The chemical problem at this site is one of mixed demands. Greasy side chains sit beside strand backbone that can still form hydrogen bonds, and basic residues lie close by. A binder has to cover the grease without leaving the polar groups unpaired, and it must not crowd positive charge against positive charge. The target is a conjugal transfer protein, possibly one domain of it, and the binder is an antibody Fv with a heavy and a light chain. Every structure here is modelled, and every verdict on binding comes from computed interface scores, not from experiment.

Target: MNETVWLRCPVCGNKTRLKVRHDTELINFPLYCPKCKQETLINVKKTNLSVIKANTQIQKENIEL

Starting design: VH: EVQLVESGGGLVQPKGSLKLSCATSGFTFSDYTMHWVRQAPGKDLEWVARILPKALGYATYYAASVKDRITISRDDSQSMLYLEMNSLRSEDTAMYYCVRGGGIFSPNIFAFWGQGTTLTVSS VL: EIQMTQTTSSLSASLGDRVTISCRASQDADDMLNWYQQQPDGAVKLLIYYAENLESGVPSRFSGSGSGTDYSLTITNLEQEDIATYFCQQSYIEPFTFGGGTKLEIK

Predicted complex (target, then binder):
């Protein structure tokens, strides 16, 4: 896809099921990696990517919605 | 300029212990997955261990061949990576490279390498 | 574990030549195949990442191709500084394994 790329997992580097554009913004997004089964909280803005925190708090606490 | 400088190699007796260090500069150390890779004389390169950045909980991963004898660690305040090796064997004789991952979303591309430090385990 | 095979252990070529170095994975590596240059003194540098992407600062005479299990590195217009050993590495499945290397000599 000329305008989109697969977003990769910050733990293992494998493609996730999420595609992003140059102008895609993700704010506090829980990115799931189907390969390593890790969930990470990320920010994406204008192709600048950052990890806010690991998902260890989610796994340590049962969070009910 | 990204720099990685290994130290602490040397001659060690079998069943001995050694701690390798890697001093880093030129990048925000706390953002990157770091690796150790080794090469025994005349042999292939072998990935040894990695440690994830602070945001990912400093999780550690090891090659099966070294698990339980080797500990990877980091000190983000000093921009230092470490490899502590115990119960050393002759097969651990190698050049050890400190390696930085590619980027936050490409942690296992071996983008920058130090010049290496040599560990020799005497027979 | 994915085994990486570089069947050619050494290669001799002339200045200005084009050479191709092959790397085969024992299973699909999802294009997560990287190429490294190791100098005779042991210094290692990334050339190509994810099969075909040229690392910043690497001359454009280096290129990568392939997918699945079969990958190759091509060097055109060989120069003296290209005397080195070339390794492939897969970053798809831990442990991140390397090929056995191809030593390039220039006549």
């Amino acid at each position: 896809m000329n305008e989109t790329v697969w977003l990769r997992c910050p733990v293992c580097g494998n493609k996730t099921r999420l595609k992003v554009r140059h102008d895609t913004e993700l704010i506090n997004f829980p990115l799931y990696c189907p390969k390593c089964k890790q969930e990470t909280l990320i920010n994406v803005k204008k192709t600048n990517l950052s990890v806010i925190k690991a998902n260890t708090q989610i796994q340590k606490e049962n969070i009910e919605l | 300029e990204v720099q990685l400088v290994e130290s602490g190699g040397g001659l060690v007796q079998p069943k001995g212990s050694l701690k390798l260090s890697c001093a880093t500069s030129g990048f925000t150390f706390s953002d990157y997955t770091m690796h150790w890779v080794r090469q025994a004389p005349g042999k292939d390169l072998e990935w040894v261990a990695r440690i994830l950045p602070k945001a990912l909980g400093y999780a550690t991963y090891y090659a099966a061949s070294v698990k339980d004898r080797i500990t990877i660690s980091r000190d983000d305040s000093q921009s230092m990576l470490y490899l502590e090796m115990n119960s050393l064997r002759s097969e651990d004789t190698a050049m050890y490279y400190c390696v930085r991952g590619g980027g936050i979303f490409s942690p296992n591309i071996f983008a920058f390498w130090g010049q290496g430090t040599t560990l020799t385990v005497s027979s | 574990e994915i085994q990486m095979t570089q069947t050619t252990s050494s290669l001799s070529a002339s200045l200005g030549d084009r050479v191709t170095i092959s790397c085969r994975a024992s299973q699909d590596a999802d294009d997560m195949l990287n190429w490294y240059q190791q100098q005779p003194d042991g210094a290692v540098k990334l050339l190509i990442y994810y099969a075909e992407n040229l690392e910043s600062g690497v001359p454009s005479r280096f290129s990568g191709s392939g997918s699945g299990t079969d990958y190759s590195l091509t060097i055109t217009n060989l120069e003296q500084e290209d005397i080195a050993t070339y390794f492939c590495q897969q970053s798809y499945i831990e442990p991140f394994t390397f090929g056995g290397g191809t030593k390039l000599e220039i006549k």

Numbering is sequential along each chain. In the starting model, heavy CDR-H2 lays Leu52 and Leu56 over target Val11 and its neighbors, while heavy Arg50 hydrogen-bonds to the Val11 backbone. In CDR-H3, heavy Phe105 covers target Arg8, Pro10, Ile42 and Leu49. The light chain reaches target Arg8, Gly13, Asn14 and Lys35. This is the first parent.

The first design combines heavy Ala55→Gln with light Tyr92→Ser. Ala55, in CDR-H2, touches target Val51 and shares a backbone-backbone hydrogen bond with Ala54. Tyr92, in CDR-L3, lies on Asn14 and Lys35 and hydrogen-bonds to Asn14 through its backbone. The pair is expected to make little difference, so the parent stays. Gln55 swaps the Ala54 bond for a side-chain bond to the Val51 backbone, and Ser92 adds a side-chain bond to Asn14 but leaves Lys35. Gains and losses probably offset each other.

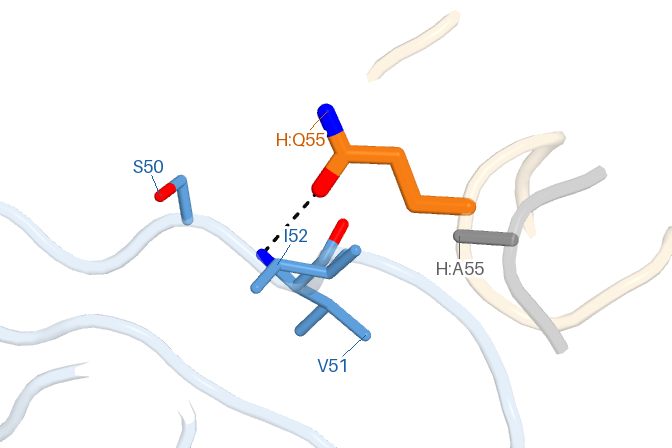
Heavy Ala55→Gln near target Ser50, Val51 and Ile52, with the old side chain in gray, the new one in orange and the target in blue. Each close-up shows one of several predicted models, with close polar atoms joined by dashes; only those that persist from model to model count as bonds in the text.

Next come heavy Ala55→Ser and heavy Gly101→Ala. Ala55 has the contacts just described; Gly101, in CDR-H3, has no steady contact with the target. Again little change is expected, and the parent is kept. Ser55 retains the backbone pairing with Ala54 but loses its hold on Val51, while Ala101 still touches nothing steadily. Both mutations are small, which may be why so little moves.

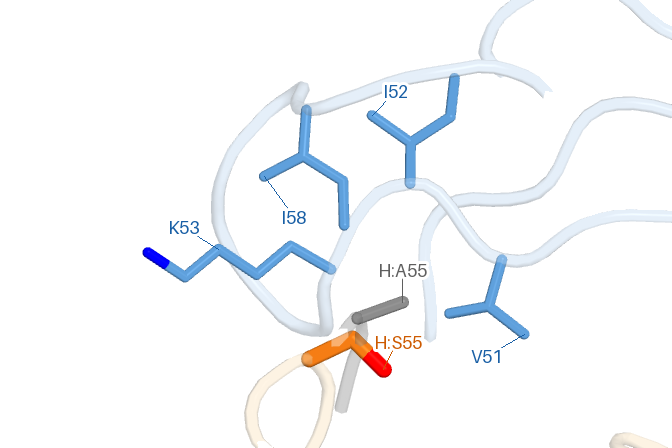
Heavy Ala55→Ser beside target Val51, Ile52, Lys53 and Ile58.

Four mutations follow together: heavy Arg50→Ser, Leu52→Met and Phe105→Met, with light Tyr92→Phe. They replace the hydrogen bond to the Val11 backbone, a contact on Val11, the broad CDR-H3 cover and the light-chain contact with Asn14 and Lys35. This design is expected to hurt badly, and the parent stands. The model finds no reliable placement for the new side chains, so the contacts cannot say which mutation matters.

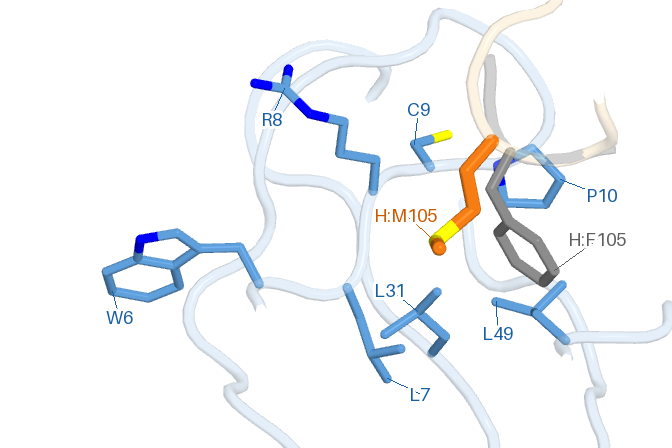
Heavy Phe105→Met among target residues including Trp6, Leu7, Arg8, Pro10 and Leu49.

Heavy Ile104→Leu is tried alone. Ile104, in CDR-H3, only grazes target Pro10, Leu49, Ser50 and Val51. The mutation is expected to be close to neutral, and the parent does not change. Leu104 settles more firmly on Pro10, Ser50 and Val51, but Phe105 leaves Ile42 and heavy Pro107 leaves Pro10. One greasy contact seems to be traded for others.

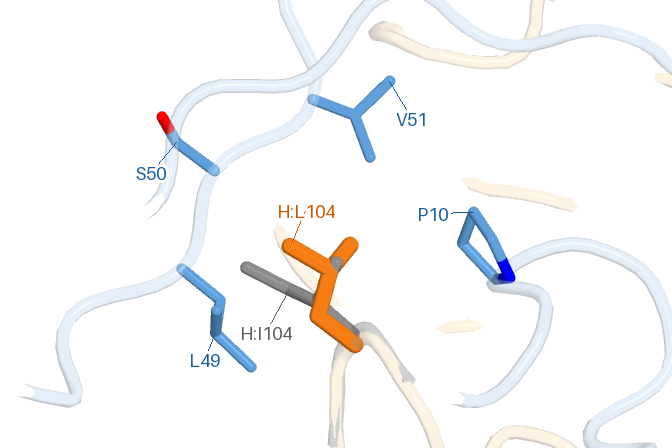
Heavy Ile104→Leu near target Pro10, Leu49, Ser50 and Val51.

The following design joins heavy Phe105→Trp to light Met32→Tyr, Ser91→Leu and Tyr92→Asn. Phe105 provides the CDR-H3 cover, Met32 rests on target Gly13 and Asn14, Ser91 just reaches Cys12, and Tyr92 holds Asn14 and Lys35. A large loss is expected, and the parent remains. No dependable pose emerges. Three of the four replacements are bulkier, so crowding is possible, but the mutations cannot be separated.

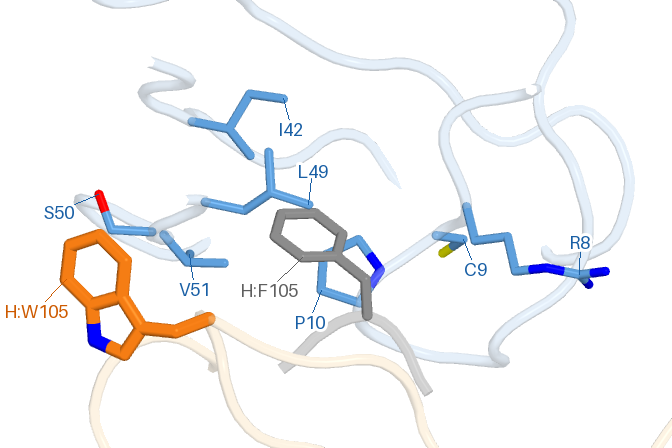
Heavy Phe105→Trp, laid onto the earlier design's pose, near target Arg8, Pro10, Ile42, Leu49 and Val51.

Heavy Arg50→Tyr is then paired with light Tyr92→Leu, altering the Val11 backbone hydrogen bond on one side and the Asn14 and Lys35 contacts on the other. The pair is expected to hurt severely, leaving the parent in place. Tyr50 makes no steady contact, Leu92 merely skims Asn14 and Lys35 without the backbone bond, and heavy Leu56 loses Thr40. The missing hydrogen bonds plausibly contribute.

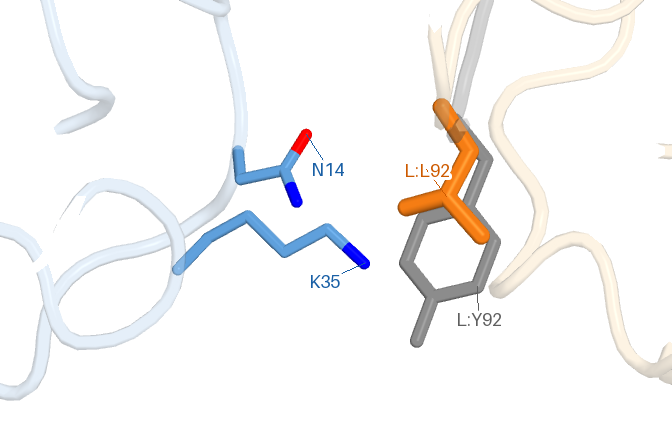
Light Tyr92→Leu beside target Asn14 and Lys35.

Heavy Arg50→Met tests that CDR-H2 position by itself, where Arg50 bonds to the Val11 backbone. Alone, it is expected to hurt a great deal, and the parent holds. Met50 finds no steady contact, Leu56 again loses Thr40, and light Tyr92 loses its backbone bond to Asn14. Methionine's side chain is a poor substitute for arginine's hydrogen bonding, which likely explains part of the loss.

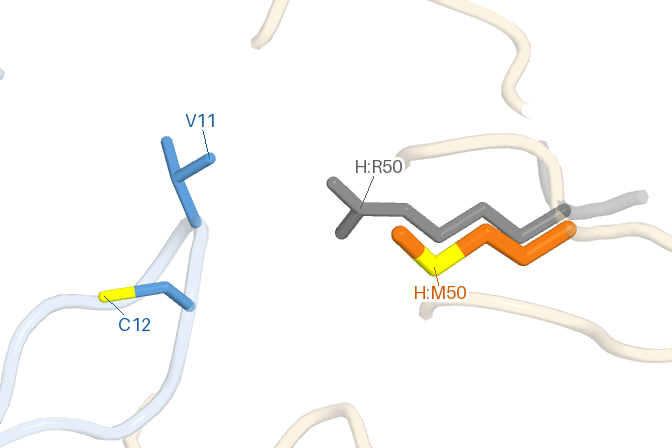
Heavy Arg50→Met near target Val11 and Cys12.

Two CDR-H3 mutations come next, heavy Phe105→Gly and heavy Pro107→Phe. Phe105 makes the wide contact around Arg8 and Pro10, and Pro107 sits on target Pro10, Cys12 and Gly13. Together they are expected to be strongly damaging, so the parent is retained. The model gives no trustworthy pose. Removing one side chain while enlarging another may upset the loop's fit, though neither change is isolated.

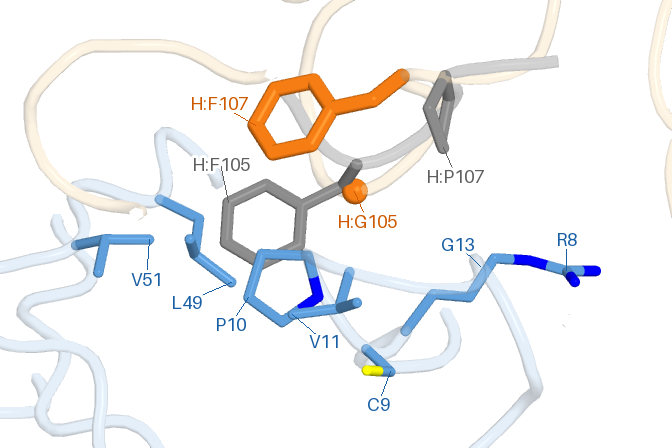
Heavy Phe105→Gly and Pro107→Phe near target Arg8, Pro10, Val11, Gly13 and Leu49.

Heavy Gly57→Asn and light Ile93→Asn are introduced together. Gly57, in CDR-H2, brushes target Ala54; Ile93, in CDR-L3, brushes Lys35. The pair is expected to help, and both mutations carry forward into a new parent. Asn57 hydrogen-bonds to target Gln59, and Asn93 to Lys35. Polar side chains probably suit these polar neighbors better, although the two effects are not separated.

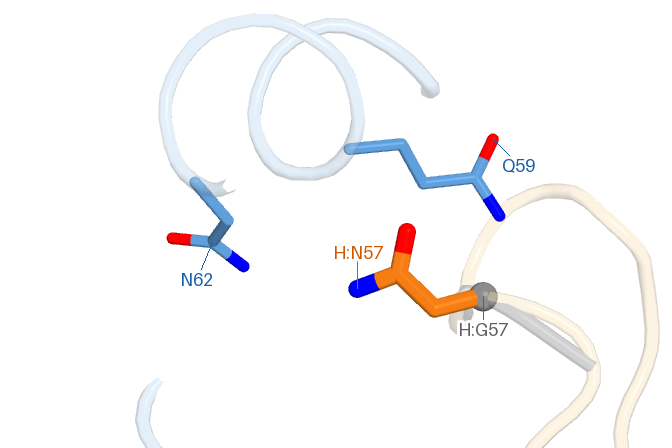
Heavy Gly57→Asn near target Gln59 and Asn62, with the old binder laid onto the new pose.

From this parent, heavy Asn57→Asp and Phe105→Ile are combined with light Tyr50→Phe and Tyr92→Phe. Asn57 bonds to Gln59, Phe105 now covers target Leu7, Arg8, Pro10 and Ile42, Tyr50 in CDR-L2 rests on Arg8, and Tyr92 holds Asn14 and Lys35. The group is expected to hurt, so the parent stays. Asp57 gains a salt bridge with Lys53, and both light-chain phenylalanines keep their predecessors' contacts. Ile105 reaches only Arg8 and Leu49, and Pro107 leaves Pro10. The reduced cover in CDR-H3 may outweigh the new salt bridge.

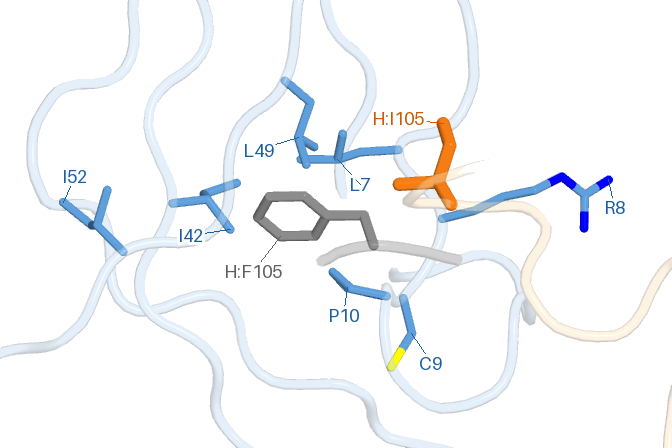
Heavy Phe105→Ile near target Leu7, Arg8, Pro10, Ile42 and Leu49.

Heavy Phe105→Gln now stands alone, replacing the aromatic ring over Leu7, Arg8, Pro10 and Ile42. This mutation is expected to help, and the parent now includes Gln105. Its side chain hydrogen-bonds to the Arg8 backbone and touches Arg8 and Leu49. Neighboring Ile104 gains contact with Pro10, Leu49 and Val51, while Pro107 loses Pro10. Glutamine can pair with exposed backbone where phenylalanine's side chain cannot, a likely source of the gain.

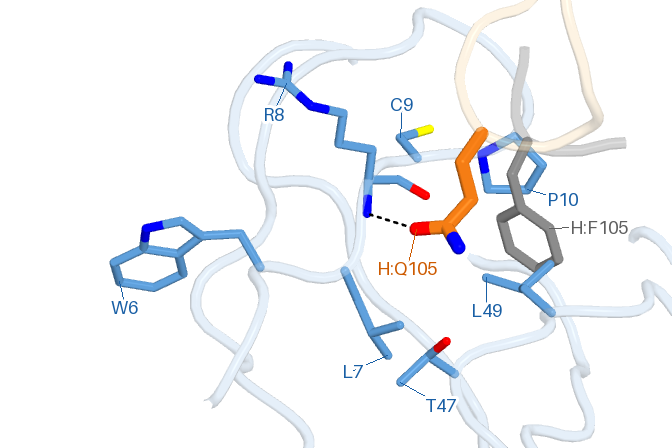
Heavy Phe105→Gln among target residues including Leu7, Arg8, Pro10, Thr47 and Leu49.

Two light-chain mutations follow, Tyr50→Arg and Ser91→Arg. Tyr50 lies on target Arg8, and Ser91 scarcely meets Cys12. A severe loss is expected, and the parent is unchanged. The complex no longer has a reliable modelled arrangement. Adding two positive charges near Arg8 may cause repulsion.

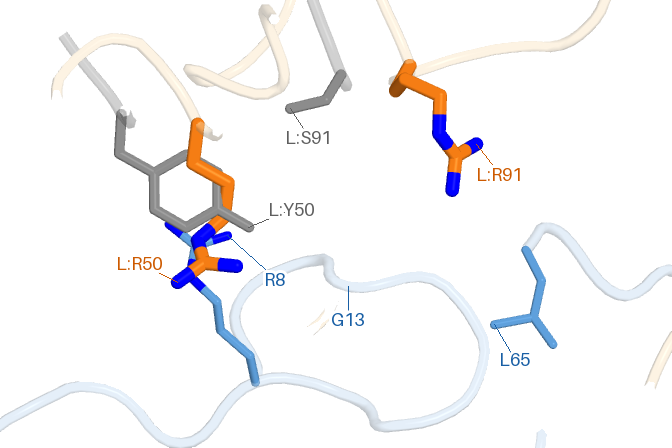
Light Tyr50→Arg and Ser91→Arg near target Arg8, Gly13 and Leu65.

Heavy Pro107→Ile is made singly, where Pro107 rests on target Cys12 and Gly13. It is expected to hurt, so proline stays in the parent. Ile107 shifts to Val11 and Cys12, Leu56 loses Val11, and light Met32 loses Gly13. The bulkier, differently shaped side chain probably disturbs its neighbors.

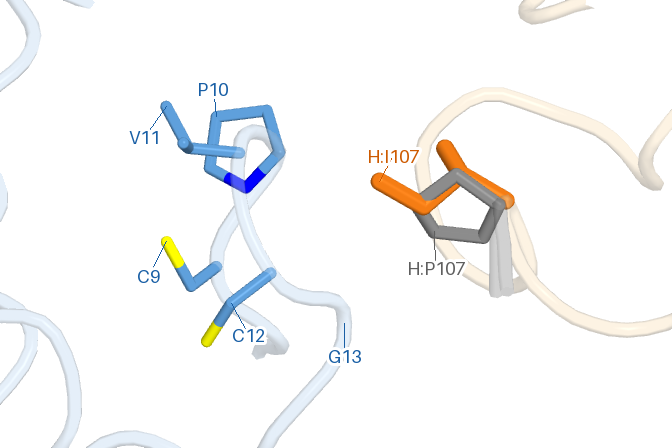
Heavy Pro107→Ile near target Cys9, Pro10, Val11, Cys12 and Gly13.

Another group contains heavy Arg50→Ser, Asn57→Ser and Asn108→Ser, plus light Tyr50→Thr. Arg50 and Asn108 hydrogen-bond to the backbones of Val11 and Cys12, Asn57 has no steady contact in this parent, and Tyr50 covers Arg8. The combination is expected to hurt badly and is not carried forward. With no dependable pose, its contacts explain little. The shorter side chains may simply fail to reach, but the cause cannot be assigned to one position.

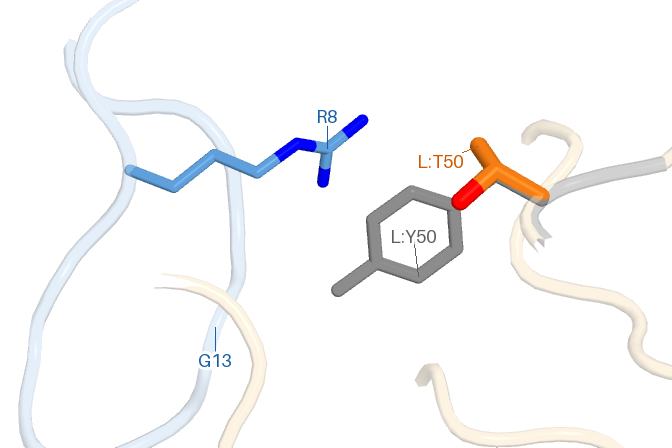
Light Tyr50→Thr, laid onto the earlier design's pose, near target Arg8 and Gly13.

Heavy Ala55→Leu and heavy Pro107→Lys come as a pair. In this parent Ala55 touches Val51, and Pro107 rests on Cys12 and Gly13. Here too a heavy penalty is expected, and the parent survives. The model cannot place the interface with confidence. Both replacements are larger, so a clash is possible but unproven.

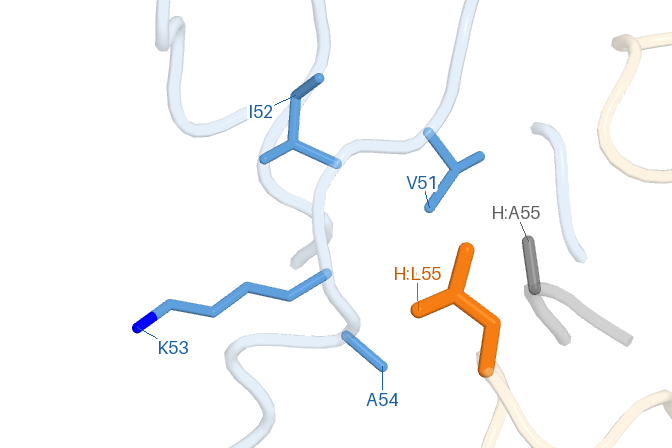
Heavy Ala55→Leu near target Val51, Ile52, Lys53 and Ala54.

The next design brings heavy Ala55→Ser and Ile104→Thr together with light Glu94→Asn and Phe96→Leu. Ala55 meets Val51, Ile104 covers Pro10, Leu49 and Val51, and the two CDR-L3 residues have no steady target contact. The set is expected to help, and all four mutations enter the parent. The pose shifts. Ser55 keeps Val51 and pairs backbone to backbone with Ala54, Thr104 touches Leu49 and its side chain bonds to that residue's backbone, and Asn94 skims Leu65. Leu96 remains without steady contact. Heavy Ala59 gains Ile58, though Arg50 loses its Val11 bond. The added hydrogen bonding may help, but no single mutation earns the credit.

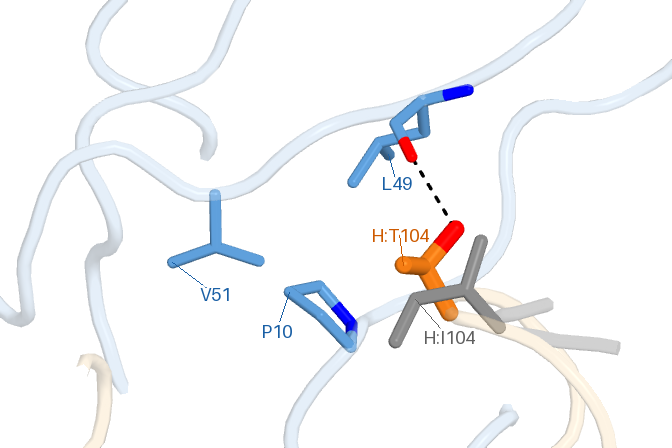
Heavy Ile104→Thr near target Pro10, Leu49 and Val51.

Heavy Tyr58→Phe and Gln105→Glu are then joined by light Asn93→Leu and Asn94→Arg. Tyr58 grazes target Lys60, Gln105 bonds to the backbones of Arg8 and Thr47 while touching Arg8 and Leu49, Asn93 bonds to Lys35, and Asn94 skims Leu65. A marked loss is expected, leaving the parent as it was. Phe58 is no closer to Lys60. Glu105 keeps the Arg8 bond but not the Thr47 one, Leu93 exchanges Lys35 for Leu65, and Arg94 only skims Ile63, Glu64 and Leu65. Arg50 regains its Val11 bond, yet Thr104 loses its bond to Leu49. Lost polar pairing is a plausible reason.

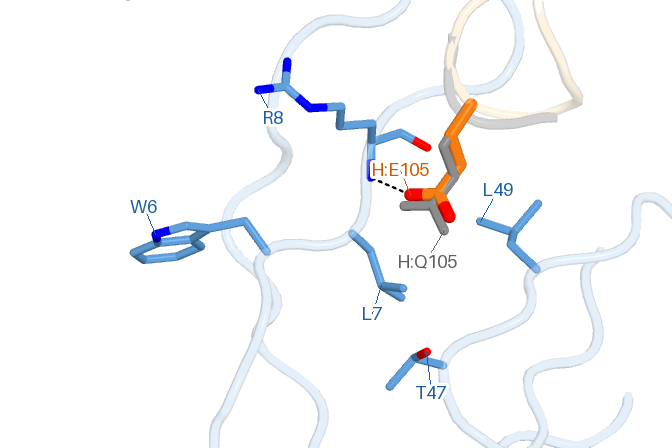
Heavy Gln105→Glu near target Trp6, Leu7, Arg8, Thr47 and Leu49.

Heavy Ser55→Pro and Leu56→Pro are made with light Ser91→Ala and Tyr92→Phe. Ser55 holds Val51 and Ala54, Leu56 covers Pro10, Val11, Val51 and Ile58, Ser91 skims Cys12, and Tyr92 holds Asn14 and Lys35, with a side-chain bond to the latter. The group is expected to hurt, and the parent remains. The pose moves. Pro55 touches Val51 and Ile52 without the Ala54 bond, and Pro56 keeps only Val51. Ala91 still skims Cys12, and Phe92 loses just the side-chain bond to Lys35. Elsewhere, Ala59 leaves Ile58, and Gln105 loses Thr47 and Leu49. Proline has no backbone N-H to offer, which may weaken the strand pairing.

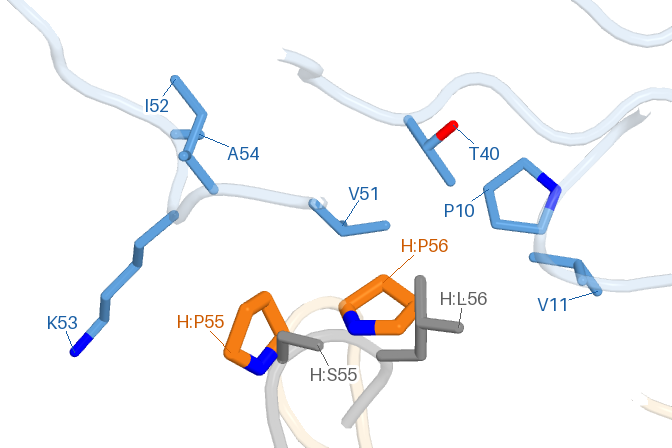
Heavy Ser55→Pro and Leu56→Pro near target Pro10, Val11, Thr40, Val51 and Ala54.

The best design is therefore the parent that carries heavy Ala55→Ser, Gly57→Asn, Ile104→Thr and Phe105→Gln, and light Ile93→Asn, Glu94→Asn and Phe96→Leu. Its predicted gain over the start is large, and its modelled interface is confident.

Final design: VH: EVQLVESGGGLVQPKGSLKLSCATSGFTFSDYTMHWVRQAPGKDLEWVARILPKSLNYATYYAASVKDRITISRDDSQSMLYLEMNSLRSEDTAMYYCVRGGGTQSPNIFAFWGQGTTLTVSS VL: EIQMTQTTSSLSASLGDRVTISCRASQDADDMLNWYQQQPDGAVKLLIYYAENLESGVPSRFSGSGSGTDYSLTITNLEQEDIATYFCQQSYNNPLTFGGGTKLEIK

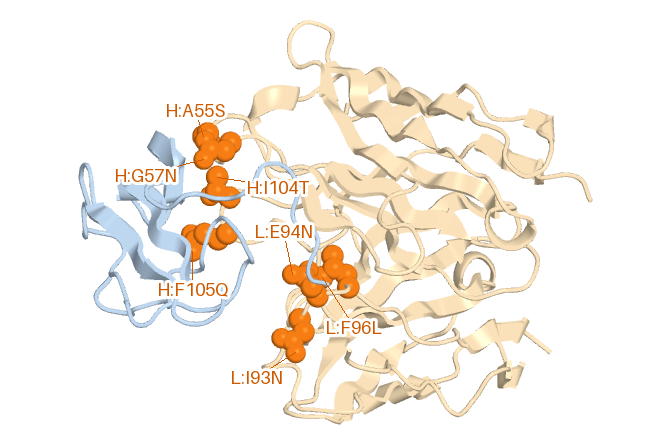
The whole final complex, with the target in pale blue, the binder in pale orange and the side chains that differ from the start as orange spheres.

The predictions favor a binder that pairs with this target's backbone as well as covering its grease. The clearest lesson is at heavy 105, where glutamine alone is expected to improve on phenylalanine; methionine, tryptophan, glycine, isoleucine and glutamate all appear in losing groups, so their individual effects stay uncertain. Heavy 104 tolerates leucine, and threonine there belongs to a helpful set.

Heavy Arg50 is worth keeping, since methionine alone is expected to hurt badly. Its bond to Val11 is not the whole explanation, because the best design lacks that bond. Heavy Pro107 also deserves to stay: isoleucine alone is unfavorable. Heavy 55 seems to want a small side chain able to sit beside the strand, with serine the best supported; leucine and proline occur only in losing combinations. Heavy Leu52 and Leu56 supply greasy cover over Val11, and Asn108 bonds to the Cys12 backbone. Heavy Ala59, Thr60, Tyr61, Tyr62 and Lys67 extend the final contact along target residues 58 to 63.

On the light chain, an aromatic residue at 50 suits Arg8, and a polar one at 93 suits Lys35, though neither is isolated. Tyr92 holds Asn14 and Lys35, but serine there appears in a neutral pair. Met32 covers Gly13 and Asn14. The things to avoid are loss of Arg50, replacement of Pro107 and, more tentatively, added positive charge near Arg8 or proline in the heavy 55–56 stretch.